Designing an antibody Fv against a putative pterin-4-alpha-carbinolamine dehydratase

The target, a putative pterin-4-alpha-carbinolamine dehydratase from Pseudomonadota (residues unprefixed): MSTALSEKTCSACRGGVPSLDTDEAGKLLAEVPEWQLNDDATLLSREFRFDNFRQAMTFAGQVGELAEEQGHHPVITFGWGFCRIETQTRKIHGLHENDFILAAKIDELLN

The starting Fv (heavy chain H:, light chain L:, each numbered sequentially): VH: EVTLKESGPALVKPTQTLTLTCTFSGFLFVNILLEVGWIRQPPGKALEWLANIYVEEEDDYNPSLKNRLTISKDTSKNQVVLTMTNMDPVDTATYYCARIDENNRWVWGQGTMVTVSS VL: DIQMTQSPSSLSASVGDRVTITCLASEDLNNKLAWYQQKPGKAPKLLIYAASRLDSGVPSRFSGSGSGTDYTLTISSLQPEDFATYYCQQYYRVPLTFGGGTKVEIK

This is the structural model for those sequences.
């Protein structure tokens, strides 16, 4: 049995843990298929679309609160009608399971 | 372009606490995303890693220095500060700071020589 | 702690020679290895990161190779400005550790 990513909790990333390679990241991406990897599989991102600025701002705030609860923080960019989320684990200069856990939880904010 | 400069005392007496500052210039909004390492090199000897400070994760310290080290940052001053307690003559070295980018490329400052003697 | 054994500790070479420096790690580094050049009185300068990626502005005569525990820095045709000390460094896990250095001297 495997636990869905959205049901997991982000954990502290200890020093010396290697970043996910392209194959490992690709497997986790299948669980968050609307998200995109950059060319080197070191950044995970998604852009969300809205009707106006207030909707984007409210969503950005919800993502921010979730990030605080998880102890893992993305870069959030928003403006009129959009919110883009970019996540990575800077200490290991790439992606960790935490990035995919956060992505899955962000997707669930759209209920 | 990012530039780095170490500053601190050239001479420290044994048992005193050393405070070194790494000052960055040329940054704009990315200063809050600073990852910085400190490294030292005793005269004529190999490099020794001291500590890294990260954006949000726990800082890392060389365990051989037995909690003598503290690293912190002051983003309002574009500075990273290293303190090292209970200095001893064996700690005489050139001390370097380095910025660590997202690809783990290290860009080093010019270094500052610290001599520990009576 | 990951121990880094660098060899040779020194070598003498002539301009135009091919120079090879090796670095052995006590554990698999997953290519999290860098090479630095240091001239007297100067800070180390990054040459190679991720075992084989050449840093911007570094001449193409420098190359890095290897995997696992065995890594190599090669200078294909030594130039006068390449006489320096070279260090390997692992960044796979803390504590970050350096090799003992290889001093490259003019013959």

All structures and binding effects here are computed, and only experiments could confirm them.

Q: I'm curious: does H:p.Tyr54Glu + H:p.Glu56Gln hold the target more firmly than our first template, the starting design?

A: No, less firmly, by prediction. In CDR-H2, H:Tyr54 rests against the target's Lys91, while H:Glu56 lies on His73 and hydrogen-bonds to its backbone. The variant cannot be placed reliably, so its contacts are unknown.

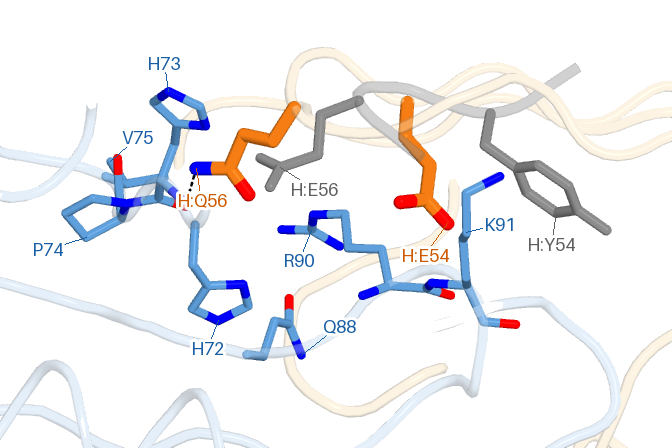
H:p.Tyr54Glu + H:p.Glu56Gln near His73 and Lys91, with old side chains gray, new ones orange and target residues blue. These views use one predicted model apiece and draw its polar contacts as dashes; the text follows the consensus of the predictions, so the two can differ.

Q: Is binding lost with H:p.Glu56His + H:p.Glu58Ile?

A: Yes, predicted binding declines. H:Glu56 contacts His73, and H:Glu58 makes a salt bridge with Arg14 that isoleucine cannot form. That loss may matter, though the new pose is uncertain.

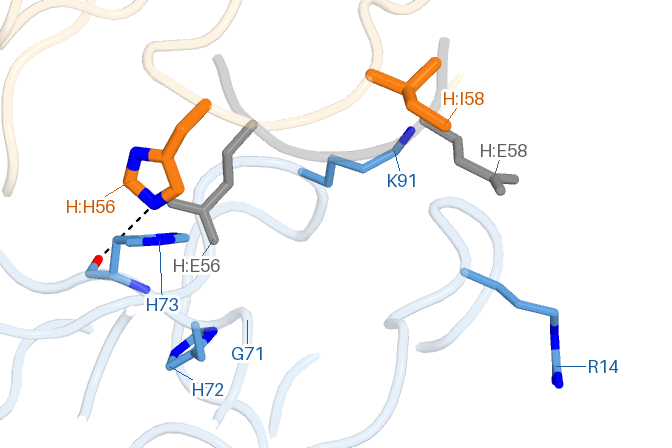
H:p.Glu56His + H:p.Glu58Ile near Arg14, His73 and Lys91.

Q: Can I order L:p.Tyr92Arg + L:p.Arg93Asn without worrying about losing binding?

A: No, binding is expected to drop. L:Tyr92 lies against Pro18, and L:Arg93 grazes Gly15 and Gly16. No dependable pose emerges, but aromatic rings suit proline, so removing one may cost something.

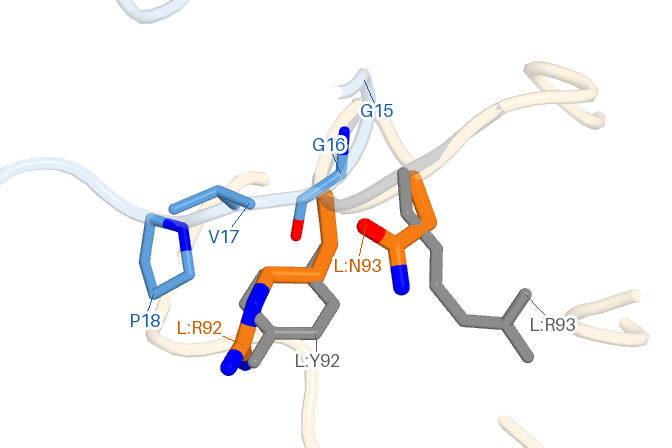
L:p.Tyr92Arg + L:p.Arg93Asn overlaid on the template's pose, near Gly15 and Pro18.

Q: Does H:p.Asp60Tyr + L:p.Arg93Thr give better affinity than the template has?

A: No, poorer predicted affinity. Tyrosine lacks the charge that pairs H:Asp60 with Lys91, while L:Arg93 has little contact to lose. Without a trustworthy pose, blaming the salt bridge remains an inference.

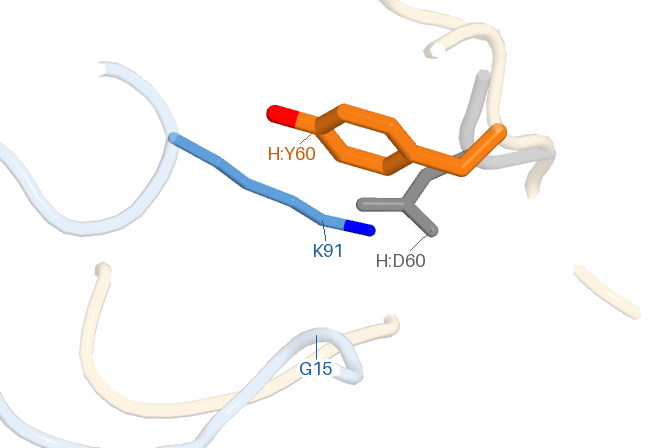
H:p.Asp60Tyr overlaid on the template's pose, near Gly15 and Lys91.

Q: Does H:p.Asp60Tyr + L:p.Lys32Asn hurt or help binding?

A: It hurts predicted binding, and the pose is again unresolved. L:Lys32 only brushes Ser19. Two setbacks sharing H:Tyr60 suggest that Lys91 wants its acidic partner.

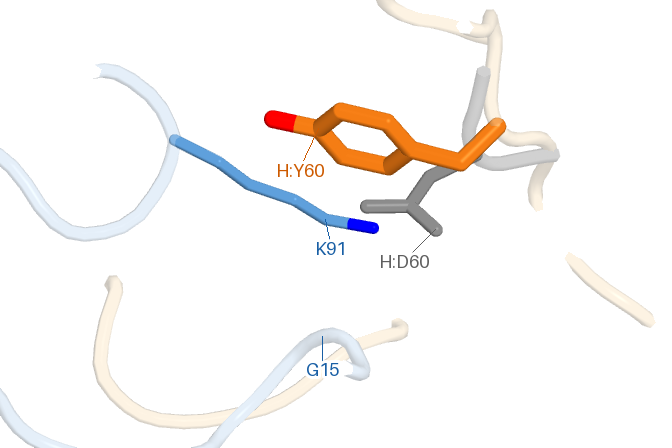
H:p.Asp60Tyr beside Gly15 and Lys91, superimposed on the template's pose.

Q: Does H:p.Ile100Leu + H:p.Arg105Lys improve binding, or is it a liability?

A: Neither; it is computed to be about neutral, and the template stays. Either side chain at H:100 skims His93, and neither at H:105 has a lasting contact. Elsewhere, H:Glu35 loses its packing against Arg90, as does H:Asn104 against His93, without evident cost.

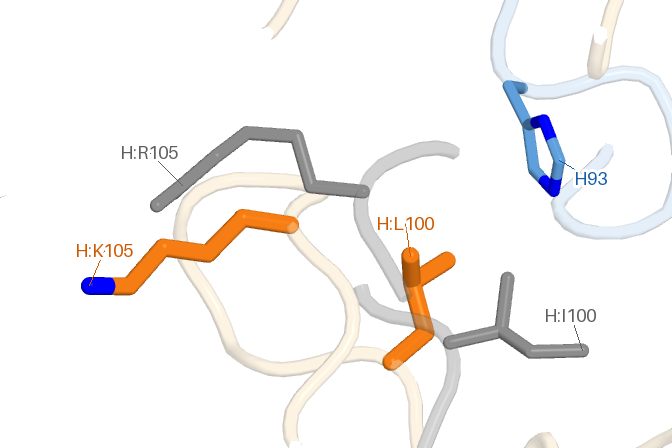
H:p.Ile100Leu + H:p.Arg105Lys, shown with His93.

Q: I wonder, does H:p.Leu33Phe + L:p.Arg93Asn leave the target bound more firmly?

A: No, less firmly, as modelled. H:Leu33 hardly reaches Arg90, L:Arg93 only grazes Gly15 and Gly16, and the variant's placement is unclear. The contacts do not explain this result.

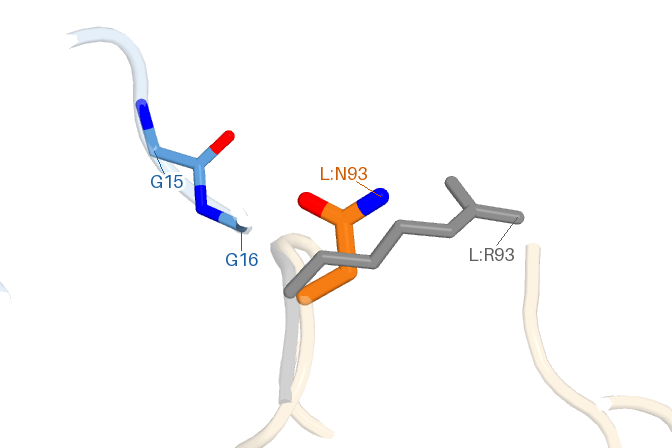
L:p.Arg93Asn overlaid on the template's pose, near Gly15 and Gly16.

Q: Is binding lost with H:p.Glu102Lys + L:p.Asn30Asp?

A: No, a gain is predicted, and this becomes the template. Neither old residue has a steady contact. Now H:Lys102 in CDR-H3 lies against Leu43, forms a salt bridge with Glu86 and hydrogen-bonds through its backbone to Gln88. L:Asp30 meets Asp21 and hydrogen-bonds to the side chain and backbone of helical Thr22. Lysine's long stem and charged tip plausibly suit the first site, and aspartate's acceptor oxygens the second.

The pose also shifts. H:Glu35 gains a salt bridge with Arg90, H:Tyr54 leans on that arginine and H:Asn103 hydrogen-bonds to Asn38, while H:Glu56 loses its bond to the His73 backbone. Neither change can take sole credit.

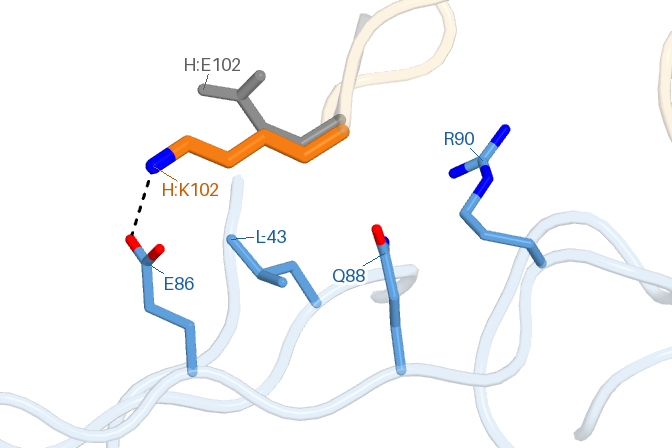
H:p.Glu102Lys near Leu43, Glu86 and Gln88, with the old binder overlaid on the new pose.

Q: Can I order H:p.Asp101Leu + H:p.Asn104His without risking binding?

A: No, predicted binding drops sharply. H:Asn104 hydrogen-bonds to Arg90 and the His93 backbone, and H:Asp101 brushes Arg90. A bulkier ring or the lost charge may upset this polar site, but there is no reliable pose to check.

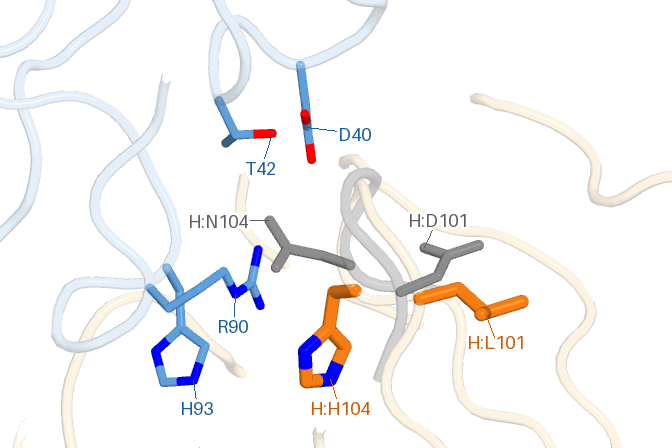
H:p.Asp101Leu + H:p.Asn104His overlaid on the template's pose, near Arg90 and His93.

Q: Does H:p.Lys102Arg + L:p.Asp30Asn give better affinity than the template has?

A: No, poorer computed affinity. This step alters the new partners of both Glu86 and Thr22 and leaves the pose in doubt. Keeping a positive charge at H:102 is apparently not enough.

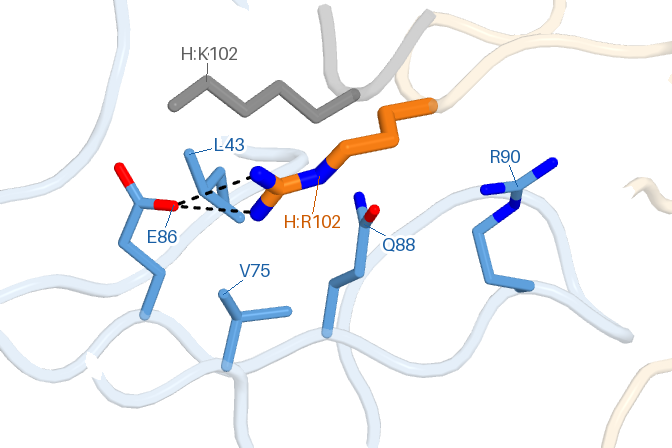
H:p.Lys102Arg near Leu43, Glu86 and Gln88.

Q: Would you say H:p.Leu34Glu + H:p.Ile100Gly hurts or helps?

A: It helps predicted binding greatly and becomes the template. H:34 only grazes Arg90 before and after, and H:100 gives up its faint contact there. The new packing comes from H:Ile32, against His73, Pro74 and Val75. The effect may be indirect, with the changes letting CDR-H1 settle onto this partly nonpolar patch.

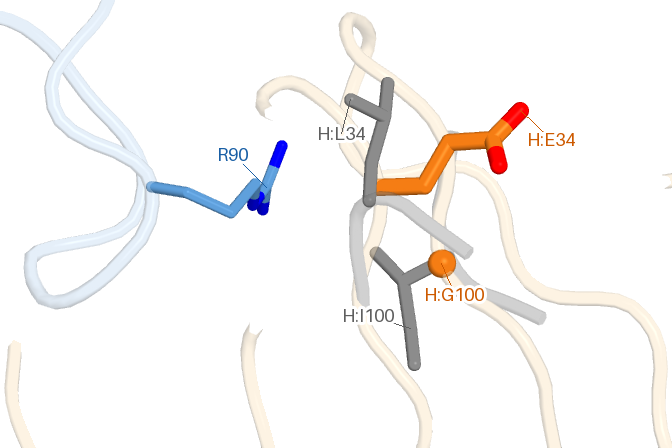
H:p.Leu34Glu + H:p.Ile100Gly, shown with Arg90.

Q: Does H:p.Leu33Tyr + H:p.Glu57Gln improve binding, or is it a liability?

A: It is a predicted liability. H:Leu33 touches Val75; tyrosine adds Leu43, Pro74, Glu86, Thr87 and Gln88, plus hydrogen bonds to the target's backbone. H:Gln57 keeps glutamate's contacts with Lys91. The contacts do not explain the decline, though crowding or the lost charge might.

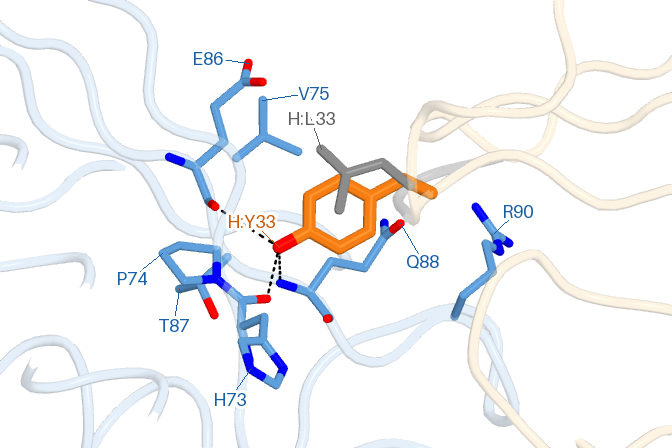
H:p.Leu33Tyr near Val75, Glu86 and Gln88.

Q: What do you think: does H:p.Lys102Glu + H:p.Asn103Asp hold the target more firmly?

A: No, less firmly, by prediction. H:Glu102 retains the Leu43 and Gln88 contacts but loses the Glu86 salt bridge, and H:Asp103 trades a hydrogen bond to Asn38 for glancing contact with Asn38 and Asp40. Extra negative charge probably suits this acidic surface poorly.

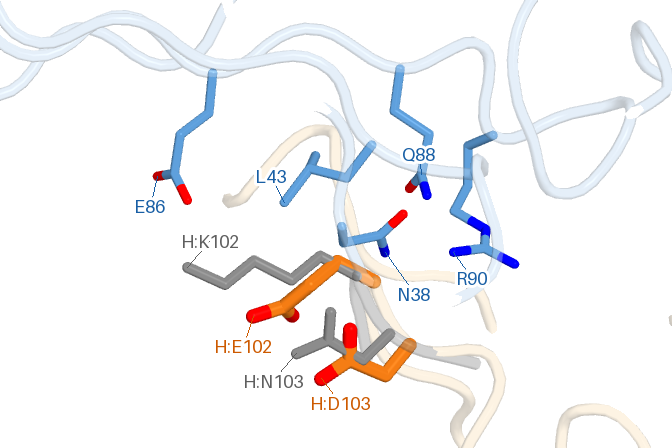
H:p.Lys102Glu + H:p.Asn103Asp near Asn38, Leu43 and Glu86.

Q: Is binding lost with H:p.Lys102Arg + H:p.Asn104Gln?

A: Yes, modelled binding declines steeply. Yet H:Arg102 keeps the Glu86 salt bridge, H:Gln104 keeps the bonds to Arg90 and His93, and H:Leu33 gains contacts with Leu43 and Arg90. These offer no explanation; perhaps the longer side chains fit only with strain.

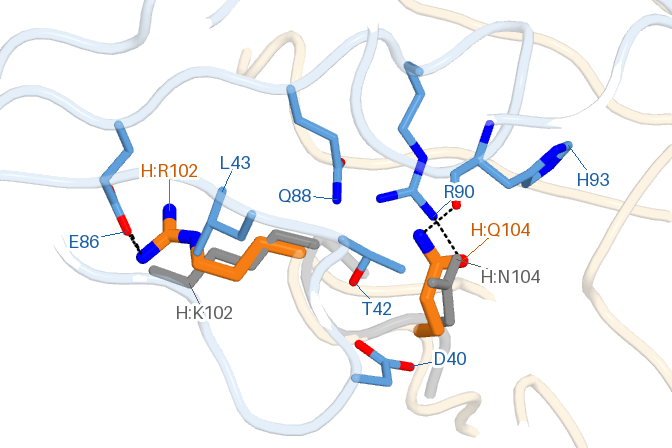
H:p.Lys102Arg + H:p.Asn104Gln near Glu86, Arg90 and His93.

Q: Can I order H:p.Glu35Asp + L:p.Tyr92Phe without worrying about binding?

A: Yes, binding is expected to improve, and this becomes the template. H:Asp35 keeps the Arg90 salt bridge and His93 hydrogen bond. L:Phe92 stays against Pro18 and adds a backbone-to-backbone hydrogen bond with Ser19. The shorter acid, the ring without its hydroxyl, or both may fit more comfortably.

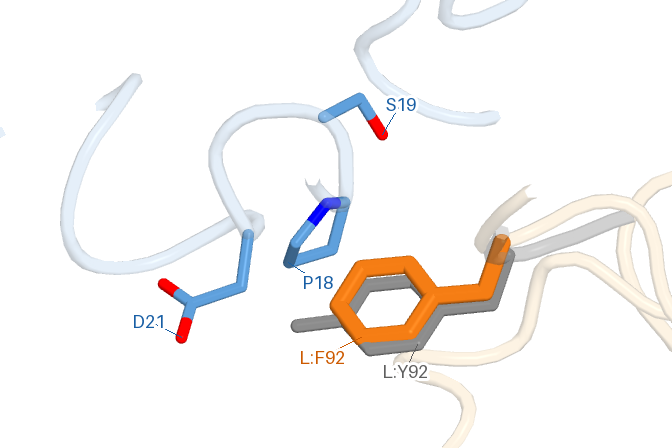
L:p.Tyr92Phe near Pro18 and Ser19.

Q: Does H:p.Leu33Phe + L:p.Asp30Arg give better affinity than the template has?

A: No, far poorer predicted affinity. H:Phe33 reaches beyond Val75 and Gln88 to Leu43, Glu86 and Thr87. L:Arg30 swaps the Thr22 hydrogen bonds for salt bridges with Asp21 and Glu24. Although packing on His73 and His93 grows, L:Lys32 lets go of Asp40 and Thr42, and L:Tyr91 of Asp40. The light chain's losses may outweigh the gains.

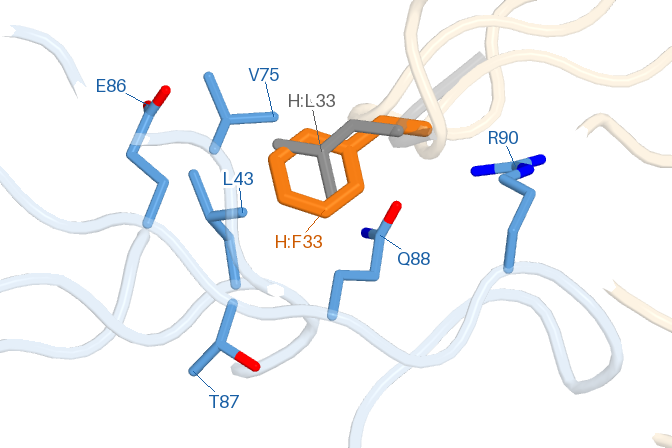
H:p.Leu33Phe near Leu43, Val75 and Gln88.

Q: Does H:p.Glu34Leu + H:p.Lys102Glu hurt or help binding?

A: It hurts, as computed, so the template stays. H:34 still only skims Arg90, and H:Leu33 exchanges Gln88 for Leu43. H:Glu102 replaces the salt bridge with a like charge beside Glu86, making repulsion a plausible contributor.

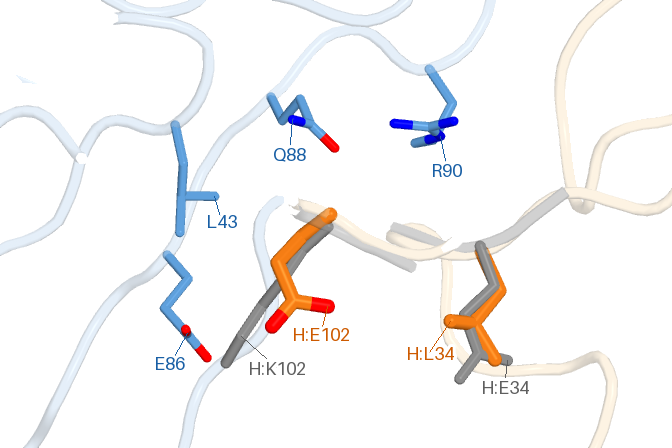
H:p.Glu34Leu + H:p.Lys102Glu near Glu86 and Arg90.

The best design, predicted to bind far better than the start, carries H:p.Leu34Glu + H:p.Glu35Asp + H:p.Ile100Gly + H:p.Glu102Lys + L:p.Asn30Asp + L:p.Tyr92Phe and has a confidently modelled interface. Its sequence: VH: EVTLKESGPALVKPTQTLTLTCTFSGFLFVNILEDVGWIRQPPGKALEWLANIYVEEEDDYNPSLKNRLTISKDTSKNQVVLTMTNMDPVDTATYYCARGDKNNRWVWGQGTMVTVSS VL: DIQMTQSPSSLSASVGDRVTITCLASEDLDNKLAWYQQKPGKAPKLLIYAASRLDSGVPSRFSGSGSGTDYTLTISSLQPEDFATYYCQQYFRVPLTFGGGTKVEIK

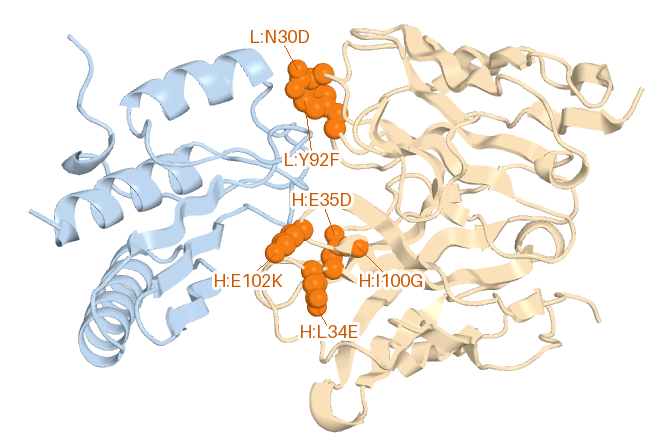
The final complex, with the target pale blue, the binder pale orange and changed side chains as orange spheres.

What does this target want? The predictions favor matched charges: aspartates at H:35 and H:60 for Arg90 and Lys91, and lysine at H:102 for Glu86. They favor short hydrogen-bonding side chains: H:Asn103 for Asn38, H:Asn104 for Arg90 and His93, and L:Asp30 for Thr22, with L:Lys32 and L:Tyr91 holding Asp40. Packing comes from aliphatic H:Ile32 and H:Leu33 around Val75, and from the rings of H:Tyr54 on Arg90 and Lys91 and L:Phe92 on Pro18. H:Glu34 and H:Gly100 are favored together despite little direct contact.

Since changes come in pairs, individual preferences are inferences. Still, the predictions disfavor designs with aromatics at H:33, tyrosine at H:60, glutamate or arginine at H:102, larger residues at H:104, or replacements for L:Asp30 or L:Arg93. More contacts alone do not promise better predicted binding.